The target is a MarR family DNA-binding transcriptional regulator from Bacillota.

Target sequence: MEKTLAYYVTVLRKDFKEYCSSELQKLGLTQGLFFFILYIGKHPNCSPSELSERLHMDAGHTNRTLTKLENSGFVLQDVNPDDRRAHILKLTKQGEEAFKIGHNLFSAWDNHILKDFSKKEKQDFLQTLDSLLKEGDHYVQPNMQPLNHRKCNIKK

Starting minibinder sequence: DFFDRFDDPTDLALGVWSEAFRSPDLDEVRDLAKRVVGRYGSNPSNDDATLLASLALAVVDQRQ

Predicted structure:
Amino acid sequence: MEKTLAYYVTVLRKDFKEYCSSELQKLGLTQGLFFFILYIGKHPNCSPSELSERLHMDAGHTNRTLTKLENSGFVLQDVNPDDRRAHILKLTKQGEEAFKIGHNLFSAWDNHILKDFSKKEKQDFLQTLDSLLKEGDHYVQPNMQPLNHRKCNIKK
Amino acid sequence: DFFDRFDDPTDLALGVWSEAFRSPDLDEVRDLAKRVVGRYGSNPSNDDATLLASLALAVVDQRQ
Repeated sequence: MEKTLAYYVTVLRKDFKEYCSSELQKLGLTQGLFFFILYIGKHPNCSPSELSERLHMDAGHTNRTLTKLENSGFVLQDVNPDDRRAHILKLTKQGEEAFKIGHNLFSAWDNHILKDFSKKEKQDFLQTLDSLLKEGDHYVQPNMQPLNHRKCNIKK
Repeated sequence: DFFDRFDDPTDLALGVWSEAFRSPDLDEVRDLAKRVVGRYGSNPSNDDATLLASLALAVVDQRQ
């Protein structure tokens, strides 16, 4: 039996997720810690309270996550020079390396899986996929999504 | 309103991932990614959603 487009899409999505998880694991990161590395790297010197507020997280969860990041060697807290009772967050050298690698993770996947393609072949392949996405938009309109599985908004 | 379109955190995060490439409003996509992580990131069963939201943030940060 010939493999279908639906098969390839399903497997490639799974493989990309596993690639990302494997690369994060090599860095000593879980998916839960990864977002914080990315955010702190773009917002150096923010405080833990600012982080909680900006991410809409309770202080307990924020503090537990920061403790994990510190214990793993990715983040440090310094005294705020303008308020000695407060702290500011910084990435360590290890954290900055994790930020760089993680920030480019999807590009690294592309380079890995398409390594045997020429530049022209990559462009043509991605353009073909792009045309498929435009076709898929006919089936997945925001107002045509099921409101929930108990209602009659059925895609046609 | 975007959050109300999806029942499942992974489906929501896939929507945010799609918007990271399409939307001209980069700040809106960042806010959506933050909200996914803030709402679902404390529970390991939602690691797929958290990963997708993190990748969406990385894409939007590189589009600037």

Every structure and binding effect described here is a computer prediction, not a measurement.

## Candidate 1: Reversing a charge

What does p.Asp61Lys do in the binder's third helix?

Result: Computed binding goes down sharply. Asp61 rests against target Lys42, and the variant cannot be placed reliably on the target. Repulsion between the lysines is a likely cause.

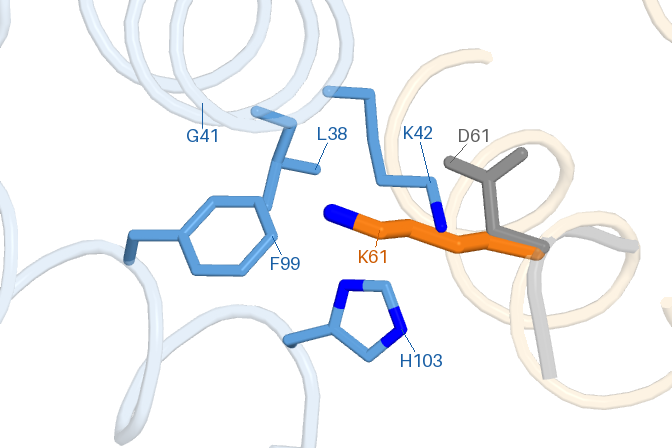
The p.Asp61Lys variant overlaid on the parent pose near target Lys42 and His103, with the old side chain gray, the new one orange and target residues blue. In every panel, a dashed line is a polar contact in that particular model; the description keeps to bonds found in a majority of the models.

## Candidate 2: Isoleucine at 53

How does p.Ala53Ile, in the same helix, fare?

Result: It is predicted to impair binding severely. Ala53 only grazes target Phe35, and isoleucine leaves the docking uncertain. Its branched side chain may disturb the binder's own packing.

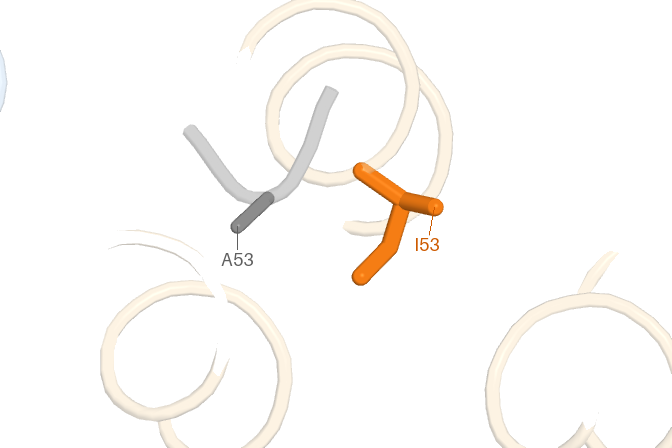
The p.Ala53Ile site, with no target residue near enough to draw.

## Candidate 3: Arginine at 62

Does p.Gln62Arg, at the end of helix 3, change binding?

Result: Computed binding stays about level, so Gln62 is kept. Glutamine hydrogen-bonds to the backbone and side chain of target His103. Arginine bonds to target Asn104 instead, while keeping contact with Phe106. The binder shifts and picks up contacts with target Phe16 and Leu147, so gains and losses may cancel.

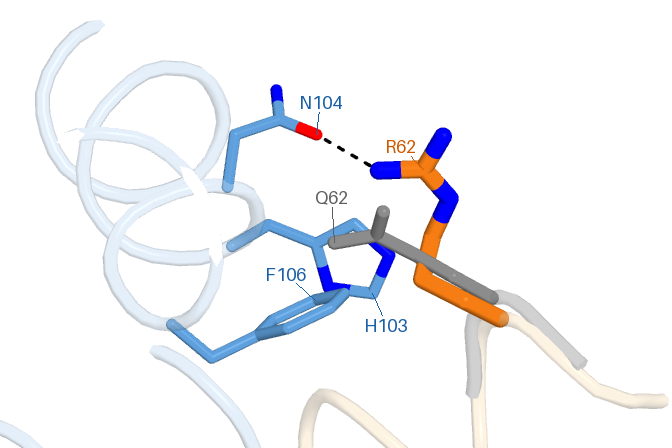
The p.Gln62Arg site with target His103, Asn104 and Phe106.

## Candidate 4: A pair of glycines

What happens when helix 3 takes both p.Ala53Gly and p.Asp61Gly?

Result: The candidate is predicted to bind more weakly. It loses side chains that met target Phe35 and Lys42, and no dependable complex emerges. Glycine also tends to destabilize helices, but neither substitution can be blamed alone.

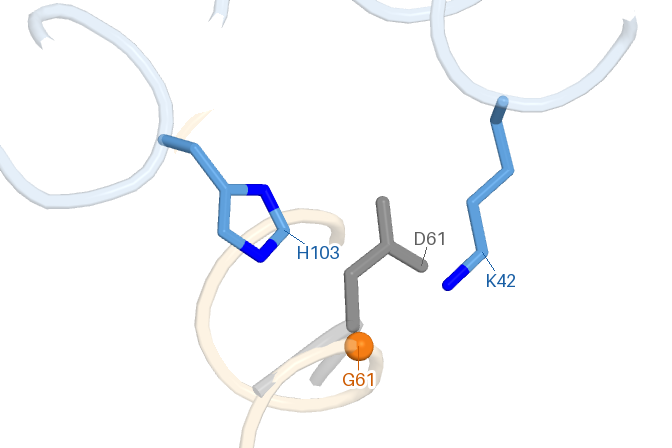
The p.Asp61Gly site with target Lys42 and His103.

## Candidate 5: Tyrosine at 52

What is the effect of p.Leu52Tyr in helix 3?

Result: It is predicted to improve binding, and Tyr52 joins the parent sequence. Leucine only brushes target Arg13, whereas tyrosine hydrogen-bonds to it, suggesting that a longer side chain with a polar tip suits this spot. Binder Trp17 also gains contact with target Phe16, and binder Thr50 with target Gly32.

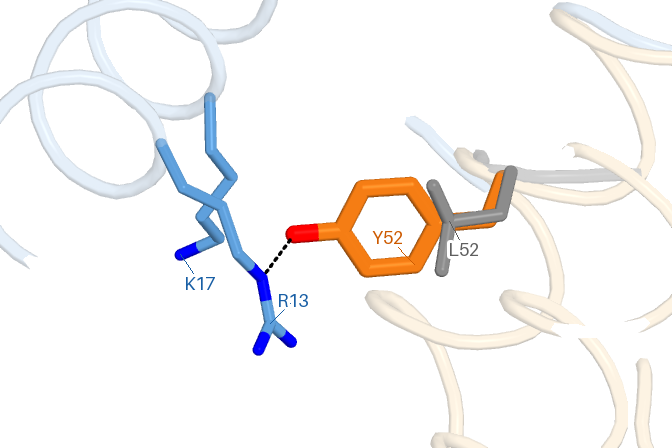
The p.Leu52Tyr site with target Arg13 and Lys17.

## Candidate 6: Tyrosine at 14

How does p.Leu14Tyr in helix 1 compare?

Result: Predicted binding is essentially unchanged, and Leu14 stays. Either side chain lies against target Arg13, but the variant loses the hydrogen bond from binder Tyr52 to that arginine. That bond alone may therefore not explain the advantage of Tyr52.

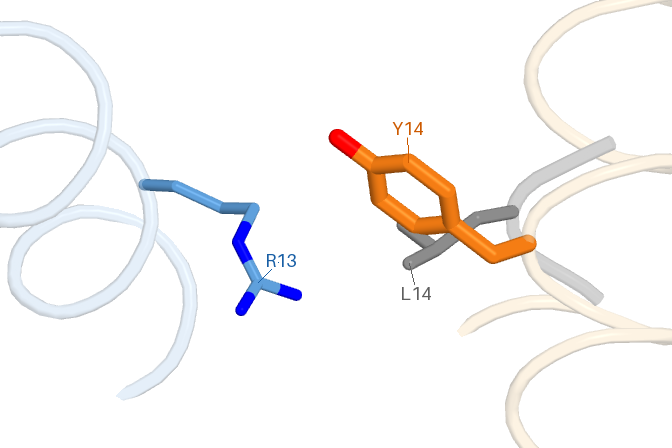
The p.Leu14Tyr site with target Arg13.

## Candidate 7: Leucine at 37

What follows from p.Val37Leu, which adds one carbon in helix 2?

Result: Computed binding drops steeply. Val37 nestles against target Phe35 and Phe36, while the leucine variant has no trustworthy placement. Both residues are hydrophobic, so shape probably matters beside these rings.

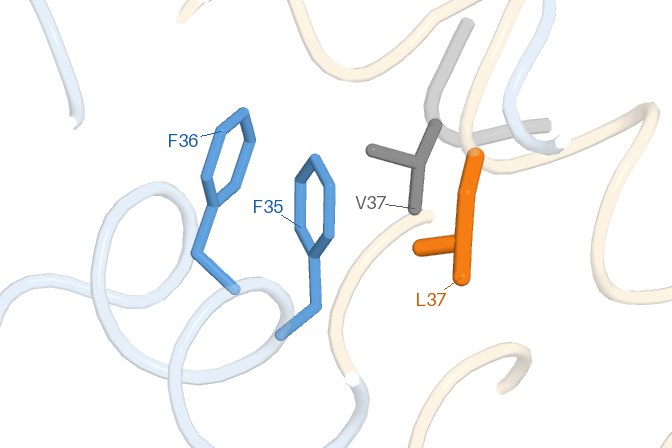
The p.Val37Leu site with target Phe35 and Phe36.

## Candidate 8: Asparagine at 54

How does the polar exchange p.Ser54Asn play out in helix 3?

Result: This candidate is predicted to bind far more weakly. Ser54 fits against target Phe34 and Phe35 and hydrogen-bonds to the Phe35 backbone. With asparagine the complex becomes uncertain, perhaps because the amide is too bulky for that space.

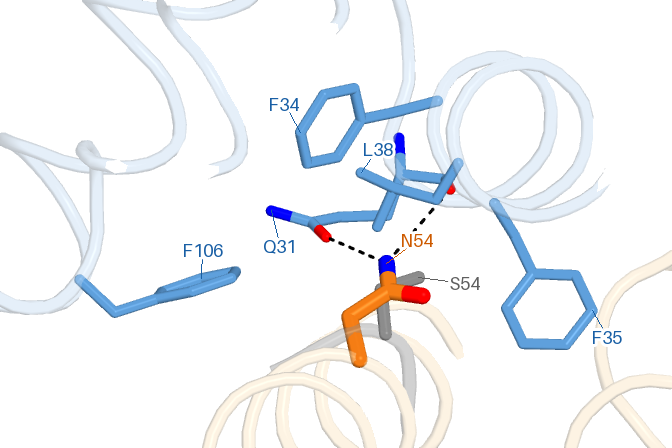
The p.Ser54Asn site with target Gln31, Phe34, Phe35 and Leu38.

## Candidate 9: Lysine at 51

What does p.Leu51Lys do in helix 3?

Result: It is predicted to impair binding greatly. Leu51 sits among target Cys20, Gln31 and Phe34, and the variant finds no convincing docking. Burying a charge in this largely nonpolar patch is probably costly.

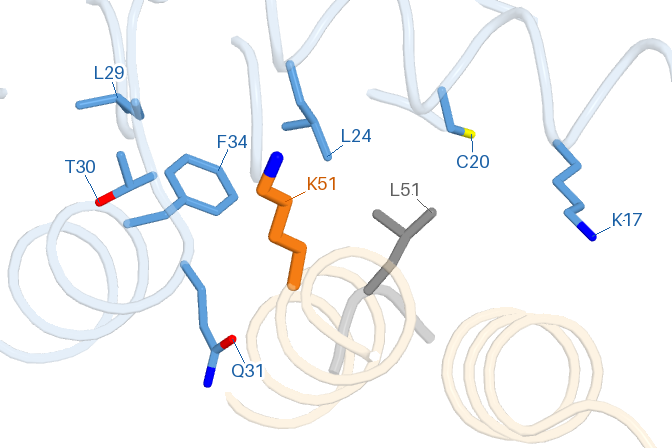
The p.Leu51Lys site with target Lys17, Cys20, Gln31 and Phe34.

## Candidate 10: Positions 22 and 51

What if p.Arg22Gly in helix 1 accompanies p.Leu51Arg?

Result: Computed binding falls a long way. The substitutions remove the salt bridge from binder Arg22 to target Asp137 and replace the leucine facing target Cys20 and Phe34, leaving the binder's placement in doubt. This fits an intolerance of charge at 51, although the effects cannot be separated.

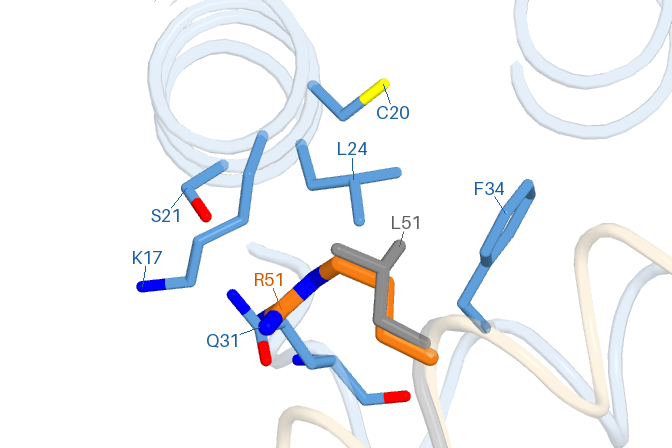
The p.Leu51Arg substitution overlaid on the parent pose, with target Lys17, Cys20, Gln31 and Phe34.

## Candidate 11: Isoleucine at 58

How does p.Ala58Ile in helix 3 affect binding?

Result: The candidate is predicted to bind much more tightly and becomes the parent sequence. Alanine scarcely reaches target Leu38, His103 and Phe106. Isoleucine presses against all of them, plus Phe34 and Gly102, apparently filling a mostly hydrophobic pocket. Binder Asp47 and Asp48 also gain hydrogen bonds to target Gln31, while binder Leu55 loses contact with target Phe16.

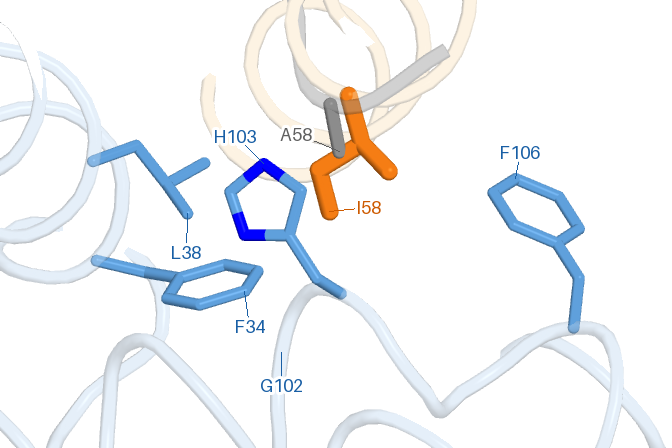
The p.Ala58Ile site with target Phe34, Leu38, Gly102, His103 and Phe106.

## Candidate 12: Glutamate at 58

What does p.Ile58Glu do at the same position?

Result: Computed binding goes down heavily, so Ile58 stays. Glutamate forms a salt bridge with target Lys42 and a hydrogen bond with His103, but gives up Phe34, Leu38 and Gly102. The binder shifts, and its Arg22 loses the salt bridge to target Asp137. The new polar contacts seem a poor trade for hydrophobic burial.

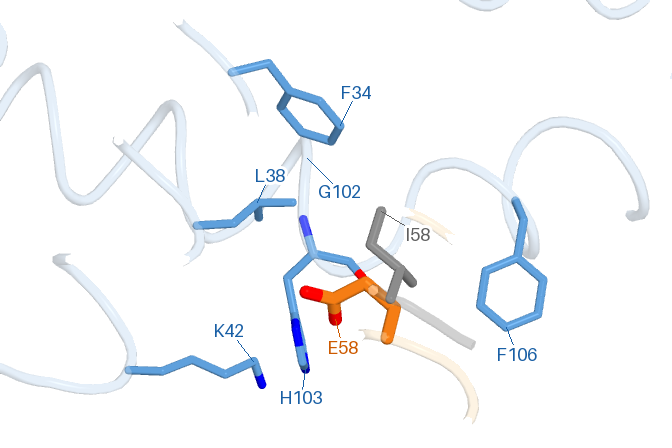
The p.Ile58Glu site with target Phe34, Leu38, Lys42, His103 and Phe106.

## Candidate 13: Lysine at 55

How does the binder respond to p.Leu55Lys in helix 3?

Result: It is predicted to bind much more weakly. Binder Leu55 leans on target Cys20 and Phe106, and lysine yields no reliable arrangement. Those nonpolar neighbours probably cannot compensate for stripping water from a charged group.

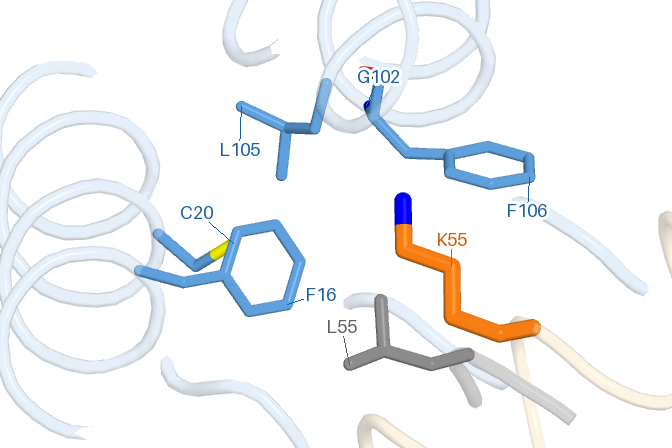
The p.Leu55Lys site with target Phe16, Cys20, Leu105 and Phe106.

## Candidate 14: Tyrosine at 38

What comes of adding a ring to helix 2 with p.Gly38Tyr?

Result: The substitution is predicted to impair binding strongly. Gly38 skims target Leu55, His56, Met57 and His61. Tyrosine settles against His56 and Met57, but the hydrogen bonds to target Gln31 disappear, as does the contact between binder Ser42 and target His61. The ring may prop neighbouring surfaces apart.

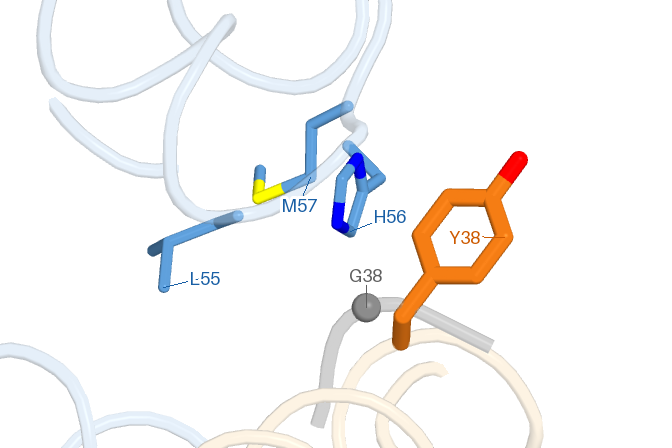
The p.Gly38Tyr site with target Leu55, His56 and Met57.

## Candidate 15: Positions 30 and 34

What do p.Arg30Glu and p.Lys34Val do together in helix 2?

Result: Computed binding goes up, and both enter the parent sequence. Arg30 has no lasting target contact, whereas Glu30 forms salt bridges with target Lys42 and Arg54 and a hydrogen bond with His43. Val34 keeps the lysine's contacts with target Phe35, Tyr39 and Leu55 and adds Arg54. The binder shifts, and its Asp31 also pairs with target Arg54. A more negative helix plausibly suits this basic patch, though neither substitution is tested alone.

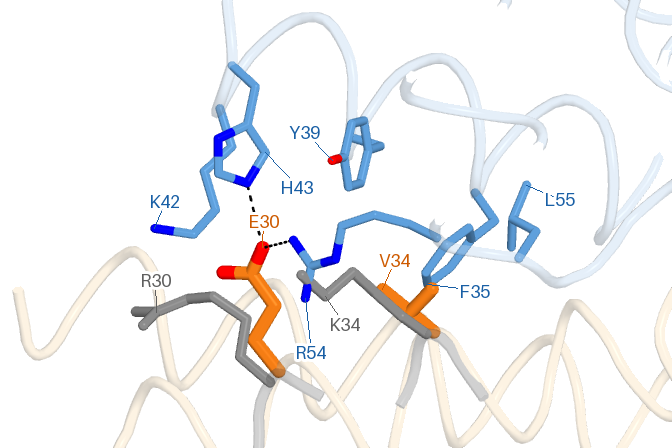
The p.Arg30Glu and p.Lys34Val sites with target Phe35, Tyr39, Lys42, His43, Arg54 and Leu55.

## Candidate 16: Positions 6 and 33

How do p.Phe6His, in a loop, and p.Ala33Asp, in helix 2, fare together?

Result: The pair is predicted to impair binding severely. Phe6 lightly touches target Met144, as Ala33 does target Phe35, and the variant's docking is unresolved. A carboxylate beside Phe35 may be unfavourable, but either substitution could be responsible.

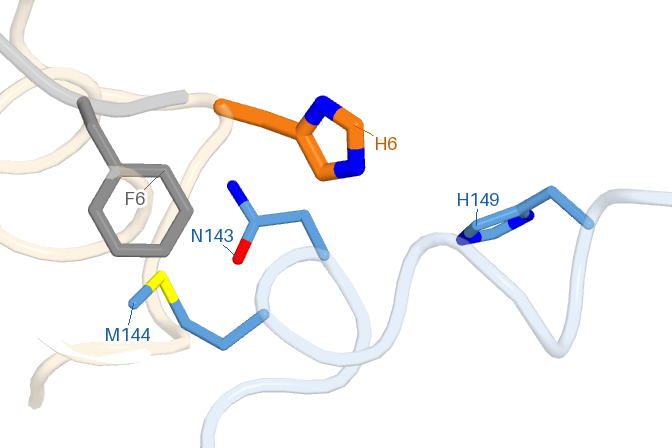
The p.Phe6His substitution overlaid on the parent pose, with target Asn143, Met144 and His149.

## Candidate 17: Valine at 53

What happens with p.Ala53Val in helix 3?

Result: Much weaker binding is predicted. Alanine's faint contact with target Phe35 is lost, and the binder docks differently. As with isoleucine here, branching close to the backbone may strain the helix or its packing.

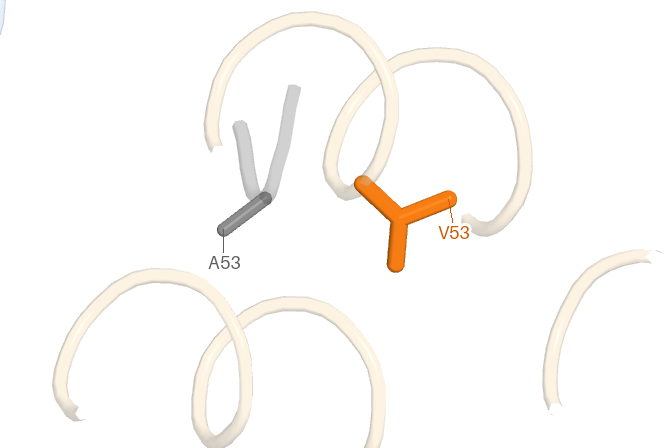
The p.Ala53Val site, with no target residue within drawing range.

## Candidate 18: Tryptophan at 27

Does p.Asp27Trp in helix 2 make a difference?

Result: Computed binding goes down sharply. Neither side chain holds a stable contact with the target, yet the binder adopts a different pose. The contacts do not explain this loss.

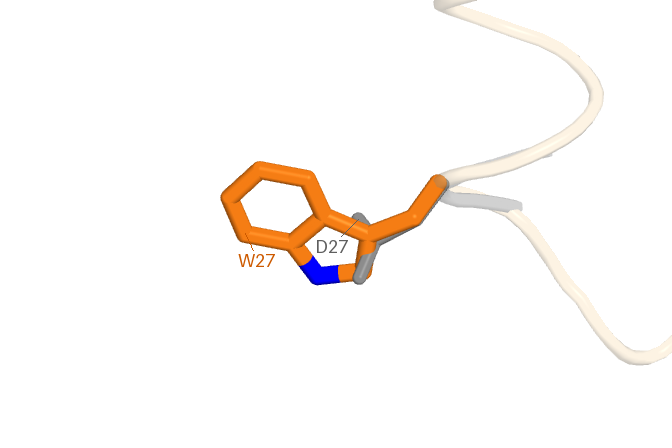
The p.Asp27Trp site with the parent binder overlaid on the new pose and no target residue near enough to draw.

## What the predictions favor

The best design carries p.Arg30Glu, p.Lys34Val, p.Leu52Tyr and p.Ala58Ile, and is predicted to bind far more tightly than the start, with a confidently modelled interface.

Final sequence: DFFDRFDDPTDLALGVWSEAFRSPDLDEVEDLAVRVVGRYGSNPSNDDATLYASLALIVVDQRQ

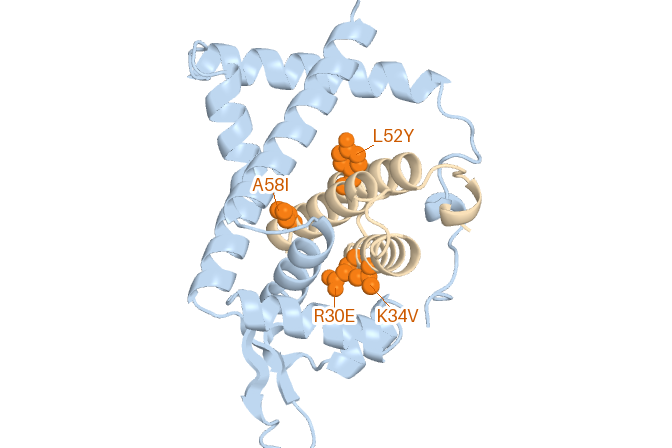
The final complex, with the target pale blue, the binder pale orange and side chains that differ from the start as orange spheres.

The predictions favor a closely fitted hydrophobic centre. Binder Ile58 occupies the pocket formed by target Phe34, Leu38, Gly102, His103 and Phe106, while binder Leu51 and Leu55 cover target Cys20 and Phe106. From helix 2, Val34 and Val37 meet target Phe35 and Leu55.

Around that centre, they favor acidic and polar partners for the target's basic residues. Binder Glu30, Asp31 and Asp61 face target Lys42 and Arg54, binder Asp48 pairs with target Lys17, and binder Tyr52 reaches target Arg13.

Small residues are preferred at binder positions 38, 53 and 54. The changes to avoid, by these predictions, are added bulk at those sites, leucine at 37, tryptophan at 27, lysine at 61, and charged side chains at the hydrophobic positions 51, 55 and 58.